# Side-chain edits to a minibinder against a PTS transporter IIB subunit

The surface that the binder covers combines a helix bearing isoleucine, leucine and methionine side chains, an adjoining loop with charged and polar groups, and a separate loop with neighbouring leucines. It belongs to subunit IIB of a PTS mannose/fructose/sorbose transporter from Erysipelotrichaceae. All structures and binding effects here are model predictions, and experiments might show otherwise.

Target sequence: MIKLCRLDDRMIHGQIVTKWSRVVPVDRIIVANDQAGSNPIIAKSLLMAAPGNIKVAVKTVKDAVELLHNPKASAHDILLIVANPQDLLTVVEQVEGIHRVNIGNWGLLEASDGKQREMVSQFVALSEDEKAILAKVNEKVEDFVLQVTPDVSAIKVSSILRK

Starting binder, 88 residues: SYEEDLREVAKNALGLAGLENDEEIKKKVAKAVIDLLKTGDQEKYEKIAFELMKILKKAGNPNAIDFYQLMLVMEALAVKIIEERKKQ

Backbone model:
Amino acid sequence: MIKLCRLDDRMIHGQIVTKWSRVVPVDRIIVANDQAGSNPIIAKSLLMAAPGNIKVAVKTVKDAVELLHNPKASAHDILLIVANPQDLLTVVEQVEGIHRVNIGNWGLLEASDGKQREMVSQFVALSEDEKAILAKVNEKVEDFVLQVTPDVSAIKVSSILRK
Amino acid sequence: SYEEDLREVAKNALGLAGLENDEEIKKKVAKAVIDLLKTGDQEKYEKIAFELMKILKKAGNPNAIDFYQLMLVMEALAVKIIEERKKQ
């Protein structure tokens, strides 16, 4: 069961180890990211970051979707991590059973893509096309919030998008 | 060991970014890790890692974001080392 799908452009980092993996009971983390899934050095390094008794898989988005369609995936409780808004939409559209989504970090790893982004929270900046993408995600997932750590109050993404 | 894994990720981060011979960056990375292991201050470490990424991007380094990602893996390994030391 996918317990949480999270957009976090920092993927696996200390906050995953110390906070989210301790409050969302999972036995698997799947990182769905084309760059990380295609680079063995990055993928191996992310596997080393695995918290406790949780196993990590690092896959391209396509391979992560295929993995999640495998009947064996239903035997596991999964934290699904994507690193950009389009990949979030892709997994939400193609994978059944994603009922809870949050955004932790996006848009602050500097715009090498030339897009202009507006800060919508301390850890999230969005361009207009990214707001449109997140609106499509919001049409499919009602429990969709900004929440960087479990300790802070969640903010509904719908309230951000109304502007 | 987690210490050996941390050294391997640090070597890979520097290698990916072509920084094996940049003694100033290597010293900053080493100090950030040492301070994290000593204090457990993850927020300070993450700010340092982000600032180093920005410096590399301004210098035109195409691997700045990948370097940053591996510094965050090093953070996760450092947390495991700290937790392991507390069990003793």
């Amino acid at each position: 069961m996918i317990k949480l799908c999270r957009l976090d452009d920092r993927m696996i980092h200390g906050q995953i180890v110390t906070k989210w993996s301790r409050v969302v009971p999972v036995d698997r983390i799947i990182v769905a990211n084309d760059q990380a899934g295609s680079n063995p050095i990055i993928a191996k390094s992310l596997l080393m970051a695995a918290p406790g008794n949780i196993k990590v898989a690092v896959k391209t988005v396509k391979d992560a979707v295929e993995l999640l369609h495998n009947p064996k995936a239903s035997a596991h409780d999964i934290l699904l991590i994507v690193a950009n808004p389009q990949d979030l939409l892709t997994v939400v559209e193609q994978v059944e059973g994603i009922h809870r989504v949050n955004i932790g970090n996006w848009g602050l790893l500097e715009a090498s893509d030339g897009k202009q982004r507006e800060m919508v929270s301390q850890f999230v900046a969005l361009s207009e096309d990214e707001k449109a993408i997140l609106a499509k995600v919001n049409e499919k997932v009602e429990d969709f919030v900004l929440q960087v750590t479990p300790d802070v109050s969640a903010i509904k993404v719908s309230s951000i998008l109304r502007k | 060991s987690y210490e050996e894994d941390l050294r391997e990720v640090a070597k890979n981060a520097l290698g990916l970014a072509g920084l094996e011979n940049d003694e100033e960056i290597k010293k900053k990375v080493a100090k950030a890790v040492i301070d994290l292991l000593k204090t457990g201050d993850q927020e300070k470490y993450e700010k340092i890692a982000f600032e180093l990424m920005k410096i590399l991007k301004k210098a035109g380094n195409p691997n700045a974001i990948d370097f940053y990602q591996l510094m965050l893996v090093m953070e996760a390994l450092a947390v495991k080392i700290i937790e392991e030391r507390k069990k003793q």

The binder's first helix lies against target residues Ile41 to Met48, its third reaches target Leu108 and Leu109, and its fourth crosses the site, meeting target Arg10, Gly14 and Arg22. Each candidate is made from, and compared with, the best design so far, called the baseline. Edited residues always belong to the binder.

## Serine in place of Gln42, glutamate in place of Asp66

Serine at 42 with glutamate at 66 is predicted to stabilize the complex. In the third helix, Gln42 only grazes the target, and serine keeps just a faint contact with target Gln15. In the fourth, Glu66 retains the aspartate's hydrogen bond to target Gln35 and its contact with target Ile42, while the longer chain also rests against Gln35. Elsewhere, binder Asn12 and Leu70 engage target Ser45, although binder Phe50 and Gln69 lose some packing. Neither edit can be credited alone, and both enter the baseline.

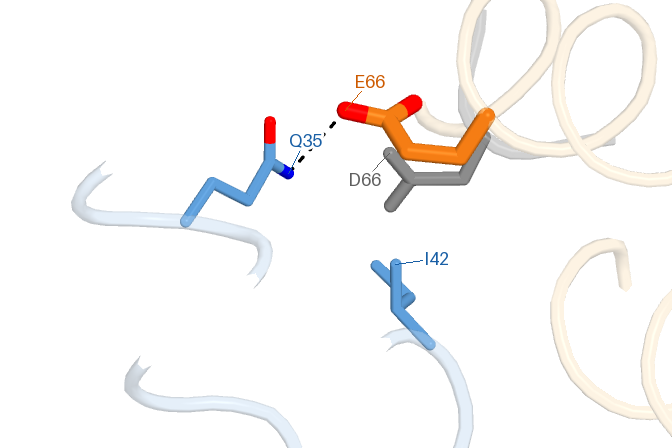
Glutamate in place of Asp66 near target Gln35 and Ile42, with the old side chain gray, the new one orange and target residues blue. Only one of the repeated predictions is pictured each time, with dashes for its possible hydrogen bonds; the description keeps to bonds found in a majority of the models.

## Leucine in place of Glu8

With leucine at 8, the predicted association is on par with the baseline. Glu8, in the first helix, forms a salt bridge with target Lys44 and leans on target Met48. Leucine keeps only the latter contact. The bridge therefore appears dispensable, perhaps because a nonpolar partner for methionine compensates. The baseline keeps Glu8.

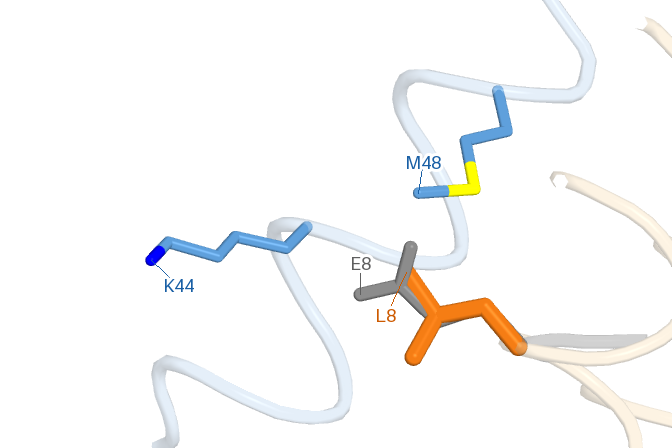
Leucine in place of Glu8, with target Lys44 and Met48.

## Alanine in place of Leu16

Alanine at 16 probably brings a loss in predicted affinity. Leu16 extends from the first helix to target Ile42, which alanine's methyl group no longer steadily reaches. Binder Leu70 also leaves target Ser45. The leucine seems to supply useful hydrophobic cover, and it stays.

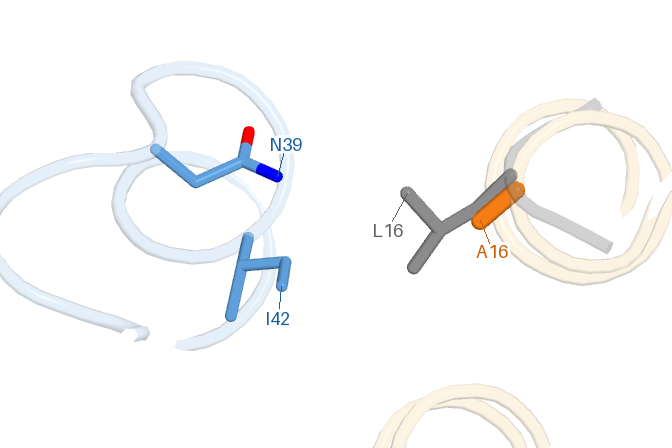
Alanine in place of Leu16, with target Asn39 and Ile42.

## Valine in place of Met53, tryptophan in place of Leu77

The form with valine at 53 and tryptophan at 77 is predicted to perform far worse than the baseline. Met53, in the third helix, lies against target Leu109, which the shorter valine scarcely reaches. Trp77, in the fourth, meets target Met48 as leucine does. Binder Phe50 regains target Leu108, but first-helix contacts with target Ile42, Ser45 and Met48 are lost. Thinner packing at 53, crowding at 77 or both could be responsible. Neither edit is kept.

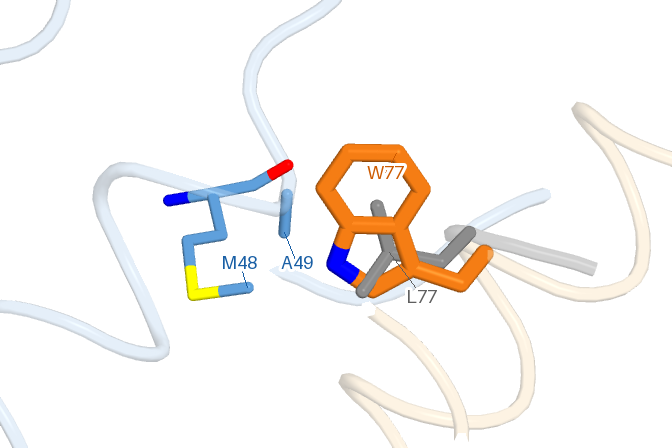
Tryptophan in place of Leu77, with target Met48 and Ala49.

## Arginine in place of Glu75

Arginine at 75 sharply reduces predicted binding. Glu75, in the fourth helix, sits against target Gly14, whereas arginine only brushes target His13. Binder Phe50 regains target Leu108, but several contacts with target Ser45 and Met48 lapse. Exposed backbone amides can welcome a carboxylate, so a long cation is plausibly a poor match here. Glu75 remains.

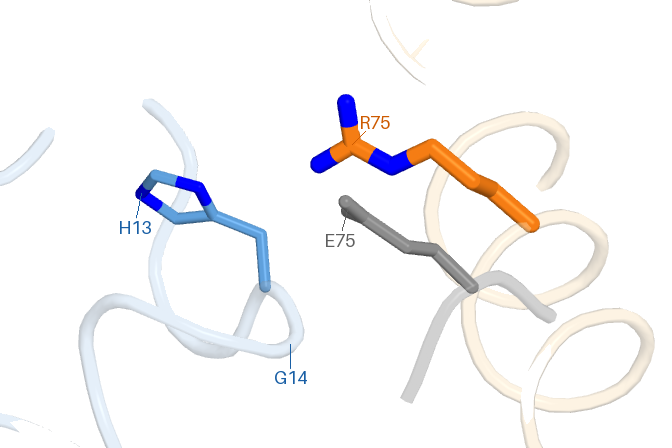
Arginine in place of Glu75, with target His13 and Gly14.

## Tyrosine in place of Leu70

Tyrosine at 70 is predicted to destabilize the complex severely. Leu70 projects from the fourth helix onto target Ser45. The candidate has no reliable modelled placement, so its contacts cannot be read, but a rigid aromatic ring may be too large for the space. The edit is dropped.

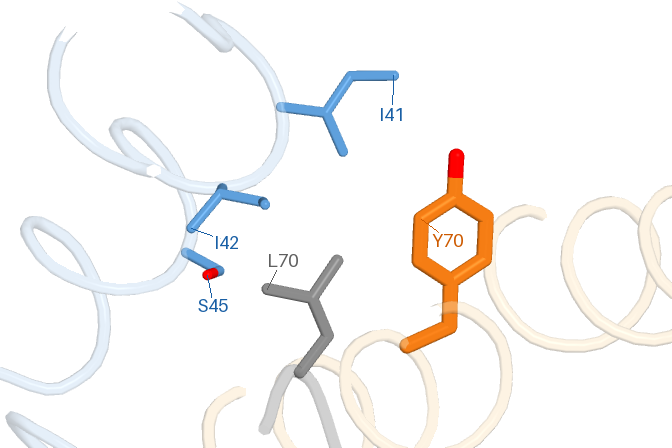
Tyrosine in place of Leu70, with target Ile41, Ile42 and Ser45.

## Threonine in place of Val9 and of Ile65

With threonine at both 9 and 65, association is strongly disfavored in the prediction. Val9, in the first helix, fits against target Ser45 and Met48, which threonine only skims. Ile65, in the fourth, meets target Leu109, and its replacement has no lasting partner. Binder Asn12, Leu16 and Leu70 lose contacts too. Both edits put a hydroxyl into largely nonpolar packing, a likely cost that cannot be apportioned between them. The baseline stands.

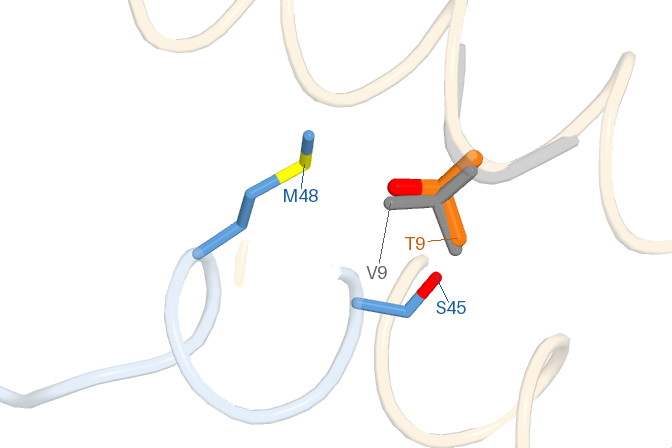
Threonine in place of Val9, with target Ser45 and Met48.

## Proline in place of Glu66, leucine in place of Val79

Proline at 66 with leucine at 79 probably gives a gain in predicted affinity. Proline gives up the hydrogen bond to target Gln35 but still rests on target Ile42. Further along the fourth helix, Leu79 trades valine's marginal contact with target Gln15 for one with Gly14, and binder Lys80 loses a hydrogen bond to the backbone of target Met48. These contacts do not explain the gain, though leucine's greater preference for helices might contribute. Both edits are carried forward.

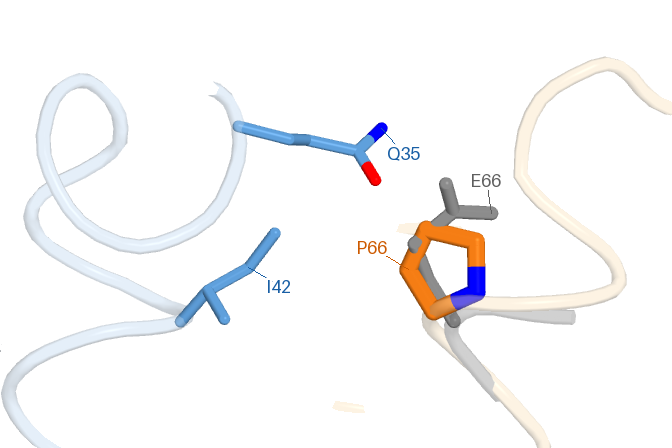
Proline in place of Glu66, with target Gln35 and Ile42.

## Lysine in place of Gln69, tryptophan in place of Lys80

The form with lysine at 69 and tryptophan at 80 performs far worse in the prediction. Both original fourth-helix residues hydrogen-bond to target backbone, Gln69 at Asp9 and Lys80 at Ala50, and Gln69 also touches target Met11. The candidate cannot be placed with confidence. Losing the amide at 69 or the flexible amine at 80 could each matter, and both edits are discarded.

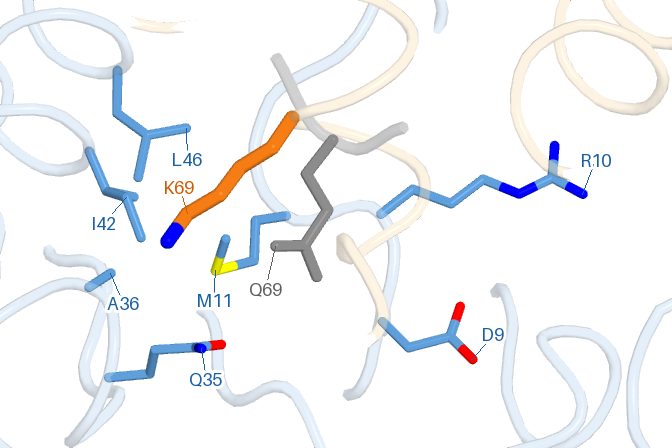
Lysine in place of Gln69, laid onto the earlier design's pose, with target residues including Asp9, Arg10 and Met11.

## Methionine in place of Leu16, alanine in place of Lys57

Methionine at 16 with alanine at 57 greatly reduces predicted binding. Met16 preserves leucine's contact with target Ile42. In the third helix, however, alanine cannot reproduce the hydrogen bond from Lys57 to the backbone of target Leu109. Binder Val9 also slips from target Met48. The missing bond is the more visible suspect, but the edits are not separated. Neither is retained.

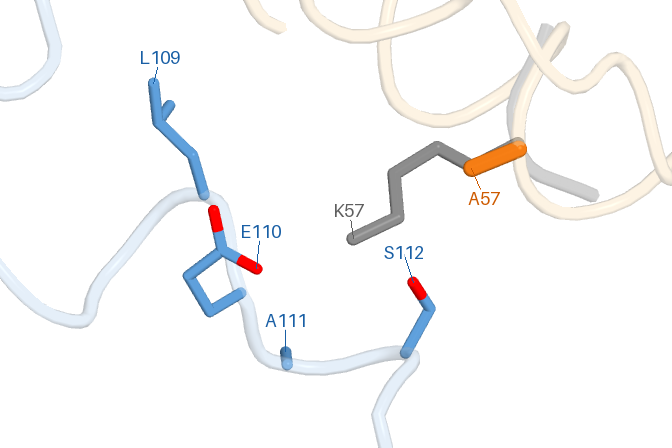
Alanine in place of Lys57, with target Leu109, Glu110, Ala111 and Ser112.

## Aspartate in place of Tyr68

Aspartate at 68 is predicted to destabilize the complex greatly. From the fourth helix, Tyr68 links the target's loops, hydrogen-bonding to Arg10 and lying against both Arg10 and Leu109. No dependable arrangement emerges for the candidate. Although aspartate could attract arginine, it probably lacks the reach and nonpolar surface to replace the ring. Tyr68 stays.

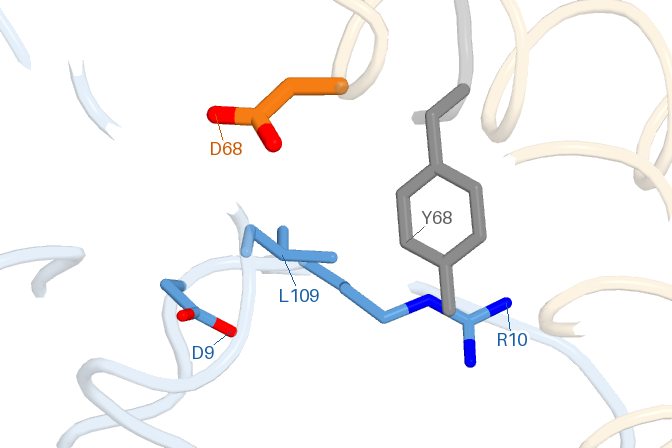
Aspartate in place of Tyr68, with target Asp9, Arg10 and Leu109.

## Alanine in place of Phe50, valine in place of Pro66

With alanine at 50 and valine at 66, the computed association roughly matches the baseline. Removing the ring from the third helix ends its contact with target Leu108 and Leu109, while valine takes over proline's contact with target Ile42. Binder Leu16 gains target Ile41, and binder Val73 leaves target Ser45. Phe50 thus seems expendable, unless valine masks its loss. The baseline is unchanged.

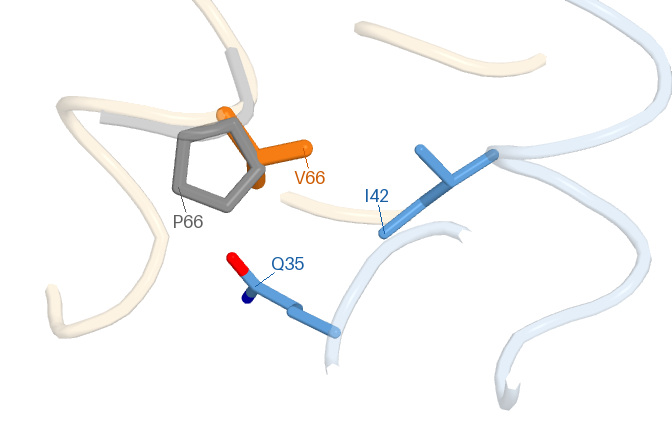
Valine in place of Pro66, with target Gln35 and Ile42.

## Methionine in place of Gln69, aspartate in place of Glu83

Methionine at 69 with aspartate at 83 probably means a large loss in predicted affinity. Methionine still meets target Met11 but lacks the amide that bonds to the backbone of target Asp9. Late in the fourth helix, the shorter Asp83 forfeits an already tenuous contact with target Arg22. Both candidates that replace Gln69 fare badly, suggesting that its amide matters, although each carries a second edit. The pair is set aside.

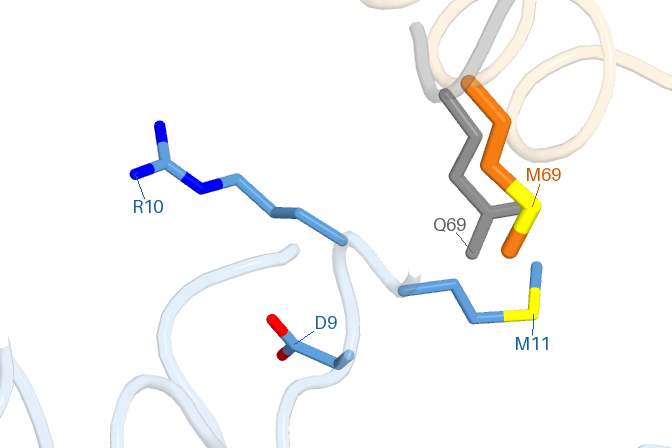
Methionine in place of Gln69, with target Asp9, Arg10 and Met11.

## Asparagine in place of Asp5

The Asn5 form is predicted to perform better than the baseline. Both side chains touch target Met48 from early in the first helix, and a neutral amide may suit that nonpolar neighbour better than a charge does. The fourth helix's contacts also change: Glu75 gains a hydrogen bond to the backbone of target Gly14, Lys80 approaches the like-charged target Arg22, and Val73 and Leu77 shed some packing. The cause of the gain is therefore uncertain. Asn5 joins the baseline.

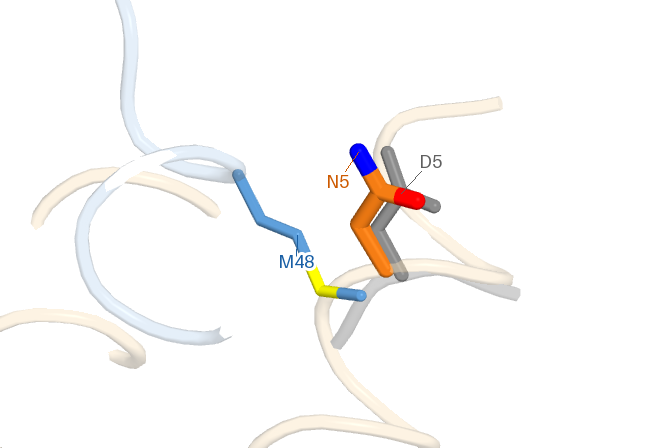
Asparagine in place of Asp5, with target Met48.

## Leucine in place of Lys80, glutamine in place of Glu83

Leucine at 80 with glutamine at 83 reduces predicted binding by a wide margin. In the baseline, Lys80 lies near the positive charge of target Arg22, while Glu83 forms a salt bridge with it. Neutralizing both removes a possible repulsion along with an attraction, and leaves the binder's position uncertain. The lost bridge may be the cost, but a role for Lys80 is equally possible, since both candidates replacing it fare poorly. Both charged residues stay.

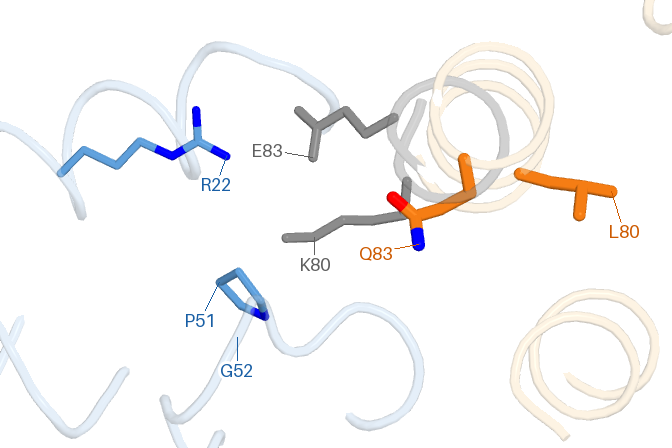
Leucine in place of Lys80 and glutamine in place of Glu83, laid onto the earlier design's pose, with target Arg22, Pro51 and Gly52.

## Phenylalanine in place of Leu70

Phenylalanine at 70 strongly destabilizes the modelled complex. The ring extends leucine's contact with target Ser45 to target Ile41 and Ile42, but binder Glu75 loses its bond to target Gly14 and binder Lys80 moves away from target Arg22. Together with the tyrosine result, this implicates aromatic bulk more than the hydroxyl: a ring may unseat the fourth helix even while touching more of the target. Leu70 is kept.

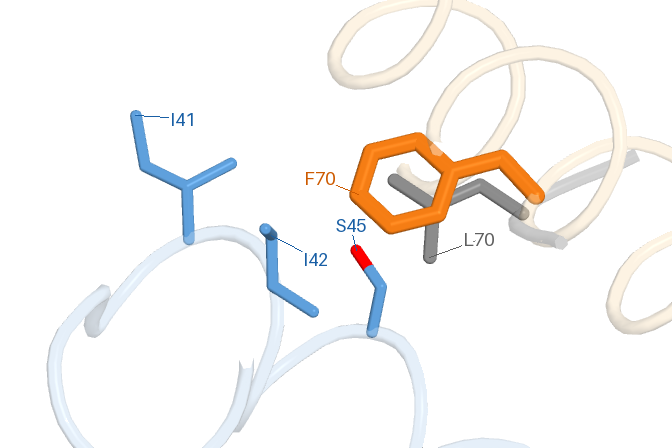
Phenylalanine in place of Leu70, with target Ile41, Ile42 and Ser45.

## Alanine in place of Pro66

With alanine at 66, the predicted association is level with the baseline. Proline rests on target Ile42, whereas alanine only brushes Ile42 and Gln35. Neither proline's rigidity nor close packing here appears necessary, so its earlier gain cannot safely be ascribed to either. The baseline retains Pro66.

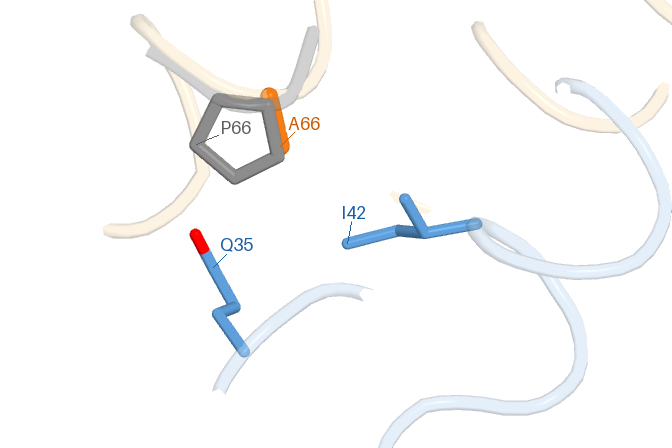
Alanine in place of Pro66, with target Gln35 and Ile42.

## The final design and what the target asks of a binder

The best design overall carries asparagine in place of Asp5, serine in place of Gln42, proline in place of Asp66 and leucine in place of Val79. It is predicted to bind far better than the starting design, with a confidently modelled interface.

Final sequence: SYEENLREVAKNALGLAGLENDEEIKKKVAKAVIDLLKTGDSEKYEKIAFELMKILKKAGNPNAIPFYQLMLVMEALALKIIEERKKQ

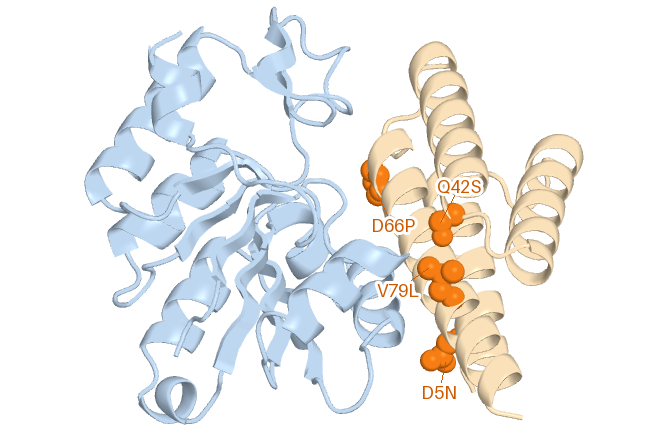
The final complex, with the target pale blue, the binder pale orange and side chains that differ from the start as orange spheres.

Along the target helix bearing Ile42, Ser45 and Met48, the predictions favor aliphatic side chains of moderate size, notably binder Leu16 and Leu70, and neutral asparagine over aspartate at binder position 5. At the target's loops and Gly14, they favor binder Tyr68 spanning Arg10 and Leu109, and binder Glu75 beside the Gly14 backbone.

Evidence from paired edits is less direct. It supports nonpolar binder Val9, Met53, Ile65 and Leu77, backbone hydrogen bonds from binder Lys57 and Gln69, and keeping binder Lys80 and Glu83 near target Arg22. Binder positions 8, 66 and possibly 50 allow more freedom. The clearest things to avoid in the binder, according to the predictions, are an aromatic ring at 70, arginine at 75, aspartate at 68 and a side chain at 16 too short to reach target Ile42.